Engineer: This site on glutaredoxin-2 from Brachycera mixes charged side chains, small polar groups and exposed hydrophobic patches. How can a 94-residue helical minibinder satisfy them all?

Target: MGSVVSQLPKASIVDMSSPQAVFVQNTLKQHKVVIFSKSSCPYCSMAKDQFKKLNVPYHVVELDQRNDCSDIQNVLGEMTGARTVPRCFIDGTFIGGGTDVKKMYETGALQKYFN

Starting binder: QSFIDQLINEMNKYIDKLPLPKPMDKMKKNNKKRNKRELKETGSDLEKALKKAYDNARDFTDDMKEMGVSKKIRKKYMKGIKKLIIKMAKKLNQ

The two are predicted to dock like this:
């Protein structure tokens, strides 16, 4: 009885050599703009809209459509400080969530990545 | 499966009680769909089902956090899910 309860997942162990960590790193190497997203998330749509307005390519990973969603969110949590979506990257560097990307567009900062 | 179906139905009751903002209606629906799919995919491995239920609930609290749902509401939800998991785990020993 107690062994099942004590085996419930703890939220702190992230294996950065895991297939999910490798997948995230490879995705960031292969694409200039990467958005880790959930298909039903309004803030994810907000982030995508900024890149659409710039008419630039952006690569989307829809976590809610994957069986390893939680594992990828753990990797992103370790990398960025939060498990929330969206997690947006340009040139392999984390640039923020949806509201951060929108603010960057509004100030002109986002546009500077695409000279 | 009666165990998996009970787990899904009970989780849906907790999800339906959440005072979520309107922009989360689609995320709520998708979370229920994800729970059903992934829990049924565990087949007869009922301990794996309980672990998956926990992970999916935690992931949904991250969605709630992003959408501005209060920490009190998120913690109450996780407390309820943990209580459900303990209840269902006791059934595995019967």
């Amino acid at each position: 009885m107690g062994s099942v309860v004590s085996q419930l997942p703890k939220a702190s162990i992230v294996d950065m050599s895991s297939p999910q960590a490798v997948f995230v790193q490879n995705t960031l190497k292969q694409h200039k703009v990467v958005i880790f997203s959930k298909s039903s998330c309004p803030y994810c749509s907000m982030a995508k809209d900024q890149f659409k307005k710039l008419n630039v390519p952006y690569h989307v990973v829809e976590l809610d459509q994957r069986n390893d969603c939680s594992d990828i969110q753990n990797v992103l949590g370790e990398m960025t400080g939060a498990r929330t979506v969206p997690r947006c990257f340009i040139d392999g560097t984390f640039i923020g969530g949806g509201t951060d990307v929108k603010k960057m567009y509004e100030t002109g900062a986002l546009q500077k990545y695409f000279n | 499966q009666s165990f998996i179906d009970q787990l899904i139905n009970e989780m849906n009751k907790y999800i339906d009680k959440l005072p979520l903002p309107k922009p989360m209606d689609k995320m709520k629906k998708n979370n229920k769909k994800r729970n059903k799919r992934e829990l049924k995919e565990t087949g007869s491995d009922l301990e794996k089902a309980l672990k998956k239920a926990y992970d999916n609930a935690r992931d949904f609290t991250d969605d709630m956090k992003e959408m501005g749902v209060s920490k009190k509401i998120r913690k109450k939800y996780m407390k309820g899910i943990k209580k459900l998991i303990i209840k269902m785990a006791k059934k595995l020993n019967q």

Analyst: Its helices 2 and 3 face the target's K38 to Y43, S70 and R83, while helices 3 and 4 meet the target's N-terminal region. All structures and effects here are computed predictions and may not match real binding.

Engineer: Is D62E, in binder helix 3, likely to make it stickier?

Analyst: No, likely less sticky. D62 forms a salt bridge with target R83. Glutamate keeps the charge but reaches further, which may spoil the fit, though the variant cannot be placed reliably.

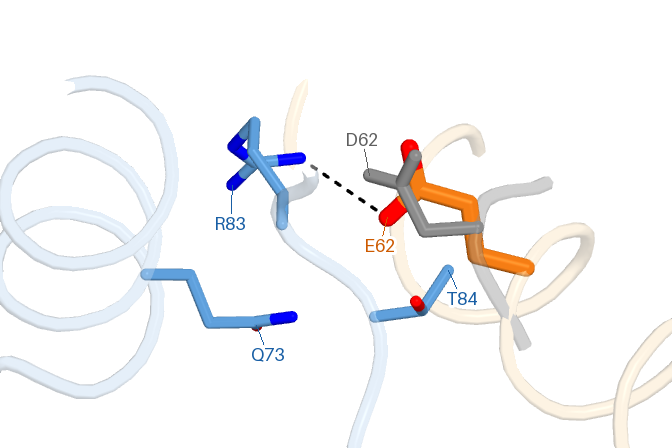
D62E near target Q73, R83 and T84, with the old side chain gray, the new orange and target residues blue. Each close-up shows one of several predicted models, with close polar atoms joined by dashes; some don't hold up in repeat predictions, and the text doesn't count them.

Engineer: Say whether E66T, also in helix 3, raises predicted binding.

Analyst: It does, greatly. E66 touches target Y43 and hydrogen-bonds to target T84, while threonine keeps only the Y43 contact. A short, branched, neutral side chain may sit more comfortably beside that ring. This becomes the parent sequence, the base for further mutations.

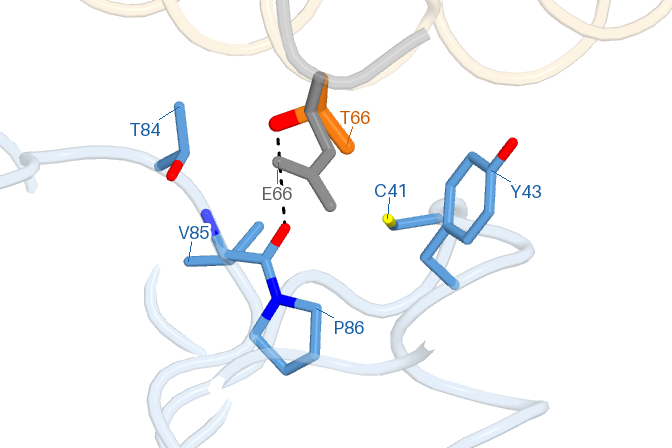
E66T near target Y43, T84 and V85.

Engineer: Hypothetically, would N30D+M67F make binding worse or better?

Analyst: Better, by prediction, and both carry forward. In helix 2, D30 keeps the hydrogen bond to target S40, despite acidic target D64 nearby. In helix 3, F67 adds target C41 to methionine's contacts with P42 and Y43, plausibly covering that hydrophobic patch more fully. Binder R37 also gains a hydrogen bond to target D64's backbone. Neither mutation can be credited alone.

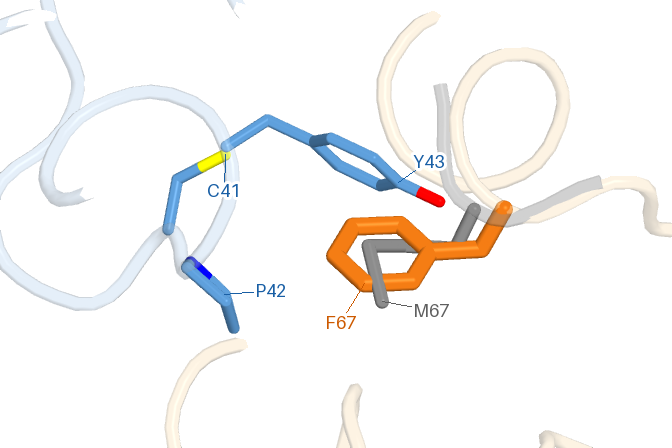
M67F near target C41, P42 and Y43.

Engineer: For D59E, in helix 3, which way does binding move?

Analyst: Sharply downward in the model. D59 hydrogen-bonds to target S70, touches Q73 and pairs with R83. The longer glutamate lies against target C69 and S70 instead, and binder R37 loses its backbone bond. Giving up the salt bridge may be costly in this setting.

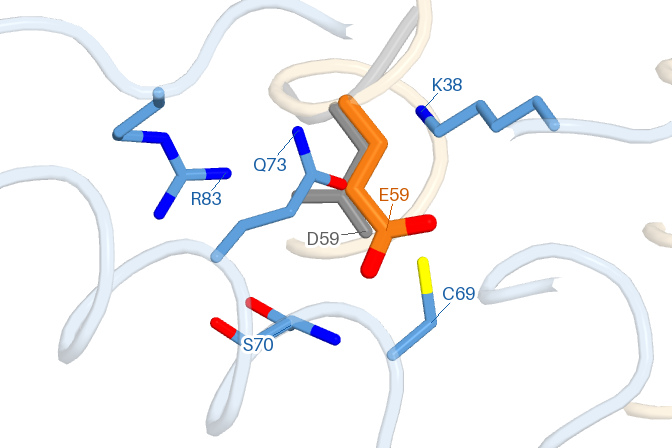
D59E near target C69, S70, Q73 and R83.

Engineer: What happens when the binder carries E10K?

Analyst: Predicted binding stays about level. Neither side chain at this helix 1 position makes lasting contact with the target, which probably explains why reversing the charge matters little. The parent sequence stands.

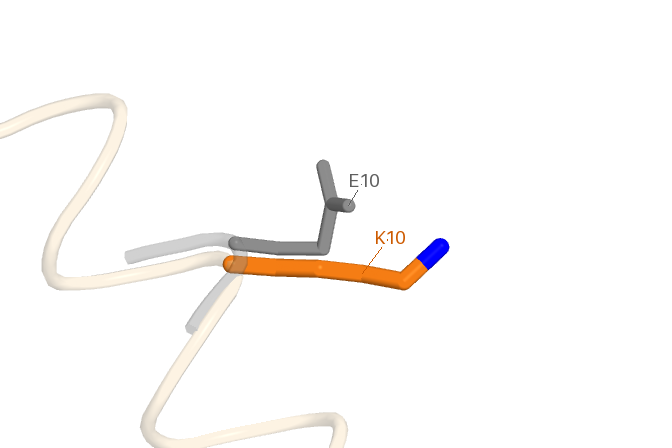
E10K, with no target residue close enough to draw.

Engineer: Describe how D30L+D55E binds compared with the parent sequence.

Analyst: Far more weakly, by prediction, with no dependable placement. Leucine cannot supply D30's side-chain hydrogen bond to target S40, and glutamate lengthens a helix 3 residue already resting against target S70. Either could be responsible.

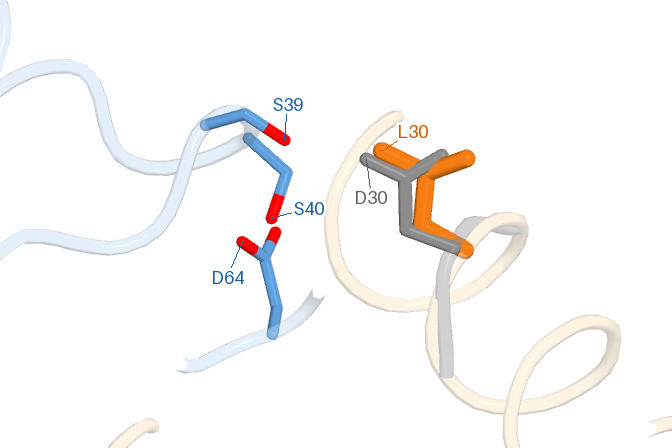
D30L near target S39, S40 and D64.

Engineer: Is R37E+D63E likely to be stickier?

Analyst: No, likely far less sticky, and its position is uncertain. R37E, in helix 2, replaces the donor to target D64's backbone with an acid that D64 could repel. D63E, in helix 3, may misalign the salt bridge with target K38.

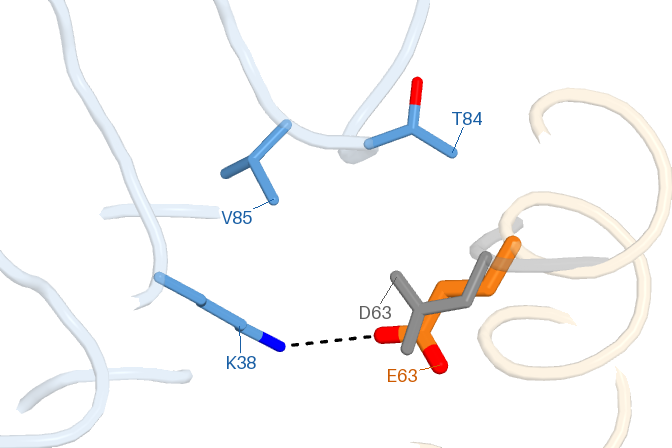
D63E near target K38, T84 and V85.

Engineer: Does R37Q+L50Y raise binding?

Analyst: It doesn't; predicted binding is roughly flat, and neither is kept. Q37 loses the bond to target D64. In helix 3, Y50 trades leucine's contact with target V4 for a glancing one with L8, while binder E47 and I86 gain contacts with target Q7 and V5. Either R37 is dispensable or the gains offset its loss.

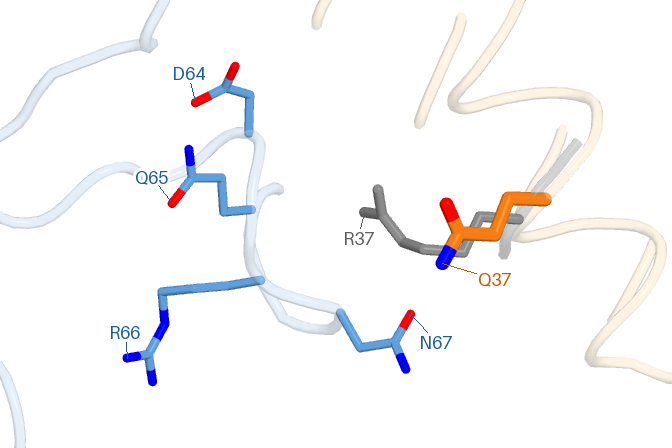
R37Q near target D64, R66 and N67.

Engineer: Would M27Y+D30K+R58Q be worse or better?

Analyst: Much worse, the model suggests, without settling on an arrangement. In helix 2, flexible M27 lies along target K38, S40 and C41, where a rigid ring may not fit, and lysine replaces the short partner of S40. Removing R58's like charge near target R83, on helix 3, does not rescue the combination.

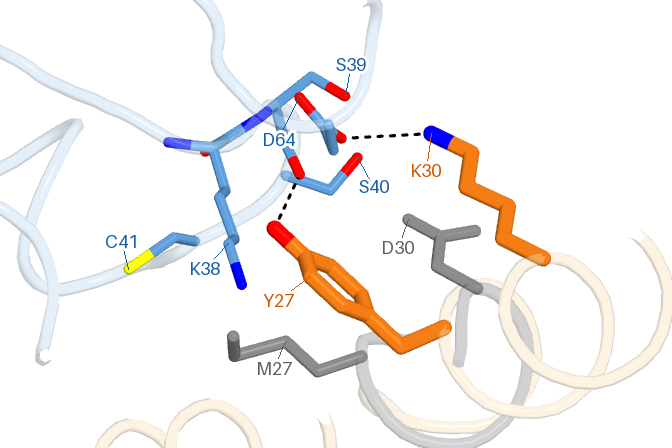
M27Y and D30K near target K38, S40, C41 and D64.

Engineer: Which direction for R37V+E41T+N56D?

Analyst: Steeply downward, as predicted. Binder R37 and E41, in helix 2, lose hydrogen bonds to target D64 and N67, and helix 3 position 56 no longer grazes target S70. Binder R34 gains backbone bonds to target D64 and R66, apparently too little to compensate.

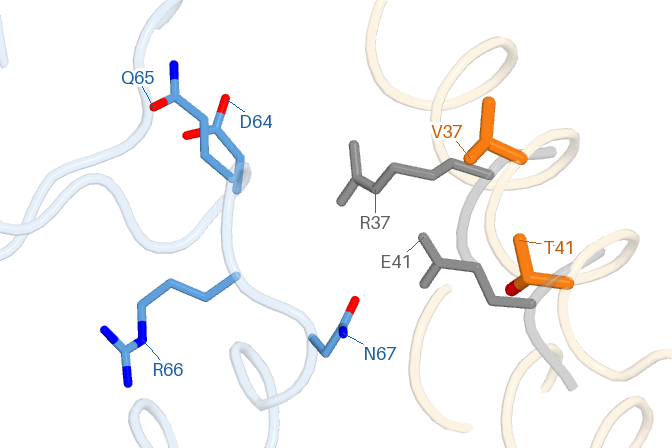
R37V and E41T near target D64, R66 and N67.

Engineer: What happens with D30R+I86Y?

Analyst: Binding probably deteriorates a great deal. R30 gains a salt bridge with target D64, and Y86, in helix 4, touches target V5. But the hydrogen bond to target S40 disappears, as does binder R37's backbone bond. Attractive new contacts may not repay those they displace.

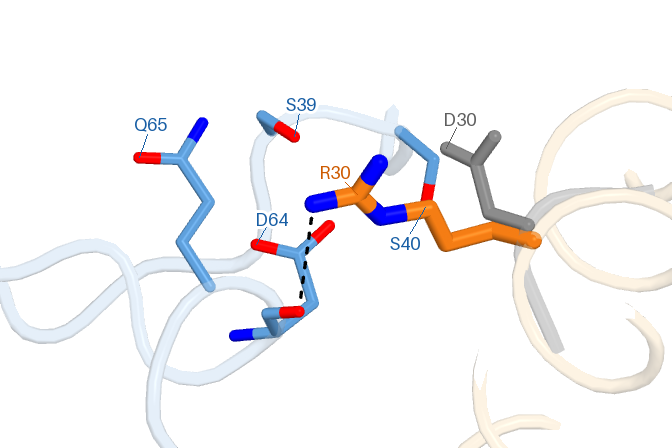
D30R near target S40 and D64.

Engineer: How does E38L+D59E+N93A compare with the parent sequence?

Analyst: It is predicted to bind more tightly, and all three carry forward. In helix 2, L38 settles against target N67, which glutamate only brushed. E59 gives up target R83 but hydrogen-bonds to S70 and K38. In helix 4, A93 keeps the contact with target M1. Binder R34 now bonds to the backbone of target D64 and R66, and binder R37 to target N67. Since D59E alone fared badly in round 4, its effect seems to depend on its companions.

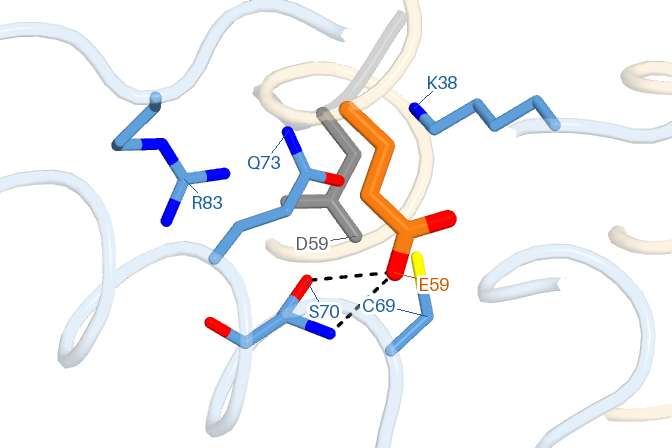
D59E near target K38, C69, S70 and R83.

Engineer: Is R37D+D63L likely to be stickier?

Analyst: No, likely much less sticky, with no trustworthy docking. Aspartate probably cannot reproduce R37's hydrogen bond to target N67, and leucine cannot form D63's salt bridge with target K38. As in round 7, their effects are inseparable.

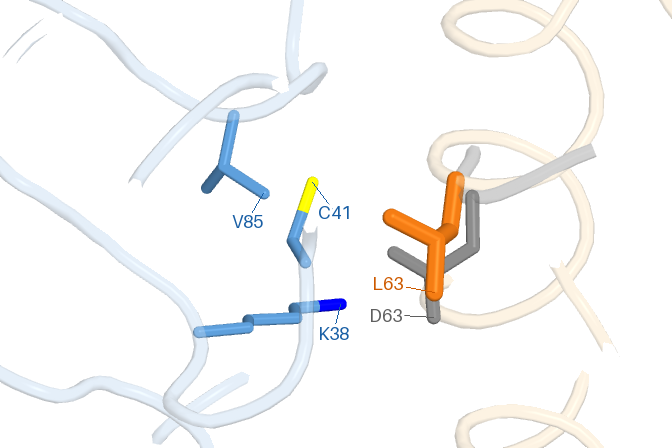
D63L, overlaid on the parent sequence's pose, near target K38, C41 and V85.

Engineer: Say whether M27R+L38F+L92N raises binding.

Analyst: It doesn't; predicted binding falls steeply and the pose is unresolved. Arginine brings positive charge toward target K38, phenylalanine adds bulk by target N67, and asparagine makes a hydrophobic helix 4 contact with target M1 polar. Any could contribute.

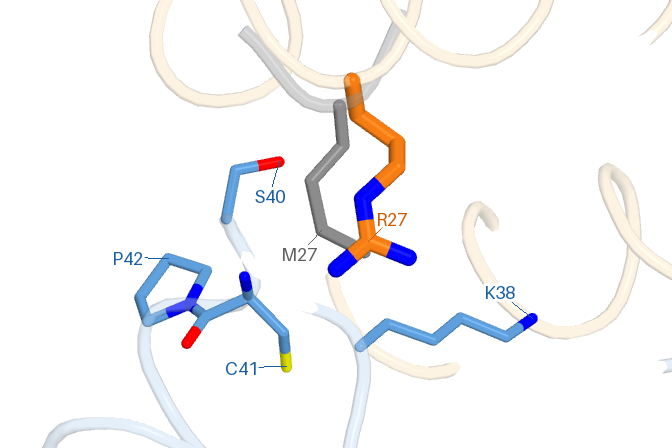
M27R near target K38, S40 and C41.

Engineer: Would F67H be worse or better?

Analyst: Worse, in the prediction. Histidine keeps target Y43 but loses C41 and P42. This single mutation suggests that a smaller, more polar ring covers the patch less well.

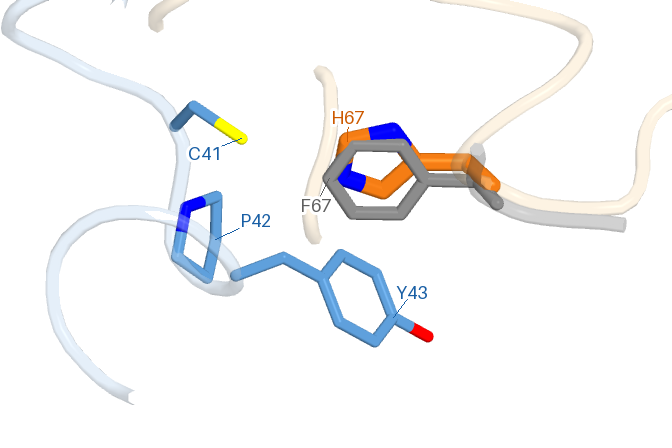
F67H near target C41, P42 and Y43.

Engineer: Which way does D30S+K65E+T66A move binding?

Analyst: Far downward, in the model. S30 only skims target S40, losing the hydrogen bond. E65, in helix 3, touches target T84 as lysine did. A66 also touches T84 but loses threonine's contact with target Y43 and its bond to target V85's backbone. Binder M27, L38 and F67 shed contacts too, suggesting wider loosening.

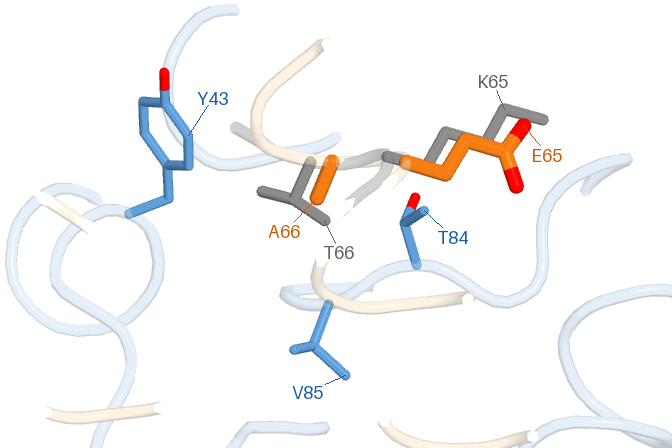
T66A and K65E near target Y43, T84 and V85.

Engineer: What happens with E41D+F67W?

Analyst: Binding probably deteriorates badly. D41 loses only a marginal contact with target N67. W67 retains just target P42, while binder K26 and M27 lose contacts around target S40. Tryptophan may be too bulky, though it is not tested alone.

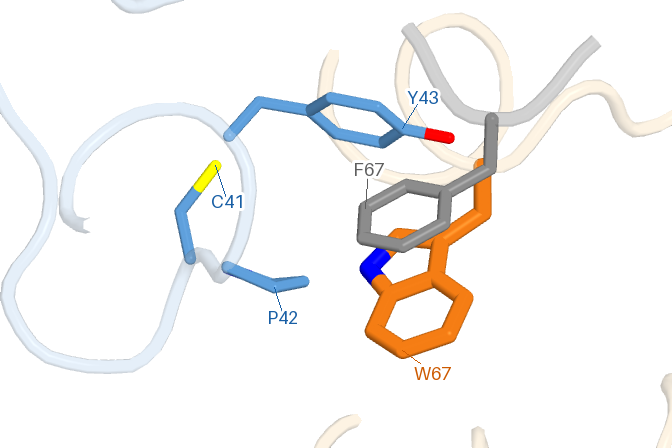
F67W near target C41, P42 and Y43.

Engineer: How does R58L+E59D+T66Q compare?

Analyst: It is expected to bind far more weakly. R58 by now hydrogen-bonds to target N74, which leucine cannot do. D59 regains the salt bridge with target R83 but loses K38 and C69, and binder D55 leaves target S70. Q66 keeps target Y43 and V85, so the contacts point more toward the other changes, without isolating them.

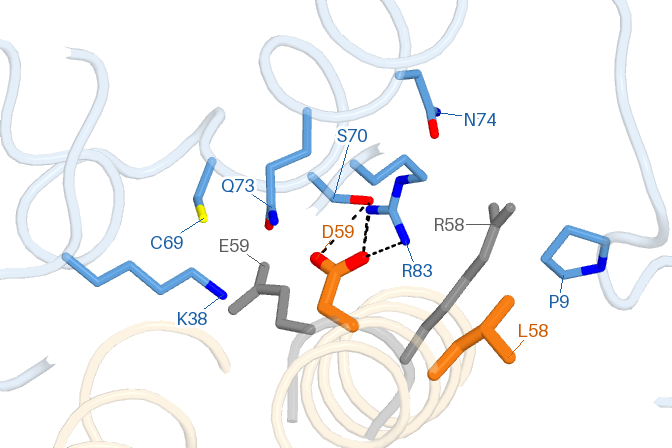
E59D and R58L near target K38, S70, N74 and R83.

Engineer: Is R34N+E41A+D55N likely to be stickier?

Analyst: No, likely far less sticky. In helix 2, N34 seems too short for arginine's bonds to the backbone of target D64 and R66. A41 loses its faint contact with target N67, as binder R37 and L38 also let go of it. N55 still touches target S70 but loses the hydrogen bond.

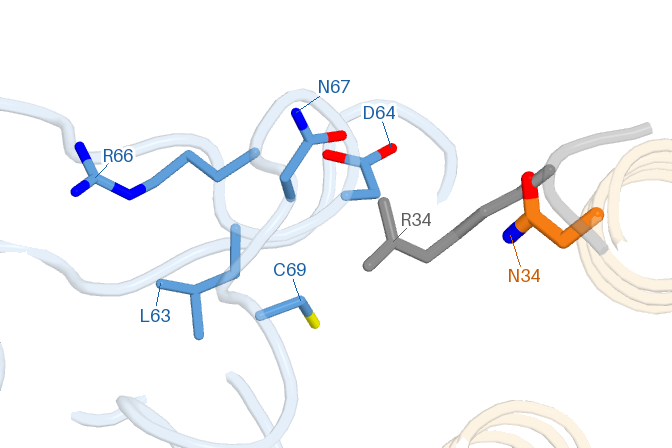
R34N near target D64, R66 and N67.

Engineer: Which design is best overall?

Analyst: The round 12 design, carrying N30D+E38L+D59E+E66T+M67F+N93A. It is predicted to bind far better than the start, with a confidently modelled interface.

Final binder: QSFIDQLINEMNKYIDKLPLPKPMDKMKKDNKKRNKRLLKETGSDLEKALKKAYDNAREFTDDMKTFGVSKKIRKKYMKGIKKLIIKMAKKLAQ

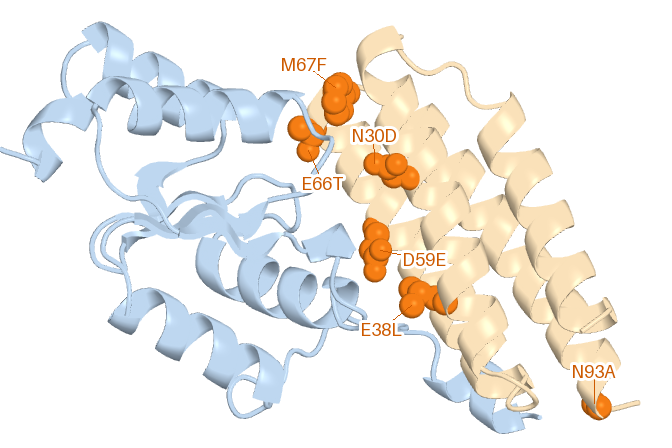
The final complex, target pale blue and binder pale orange, with side chains that differ from the start as orange spheres.

Engineer: What does this target want from a binder?

Analyst: In binder helix 3, the predictions favor threonine at 66 beside target Y43, phenylalanine at 67 over target C41 to Y43, and aspartate at 62 for target R83. Single mutations support these. Glutamate at 59 is favored only alongside its round 12 companions.

Combined mutations suggest, less firmly, aspartate at binder 63 for target K38, flexible methionine at 27 and a short hydrogen-bonding residue at 30 by target S40, arginine at 34 for the target backbone, and leucine at 38 against target N67. The predictions disfavor lengthening D62, a polar or perhaps oversized ring at 67, and trading established hydrogen bonds for charge pairing alone.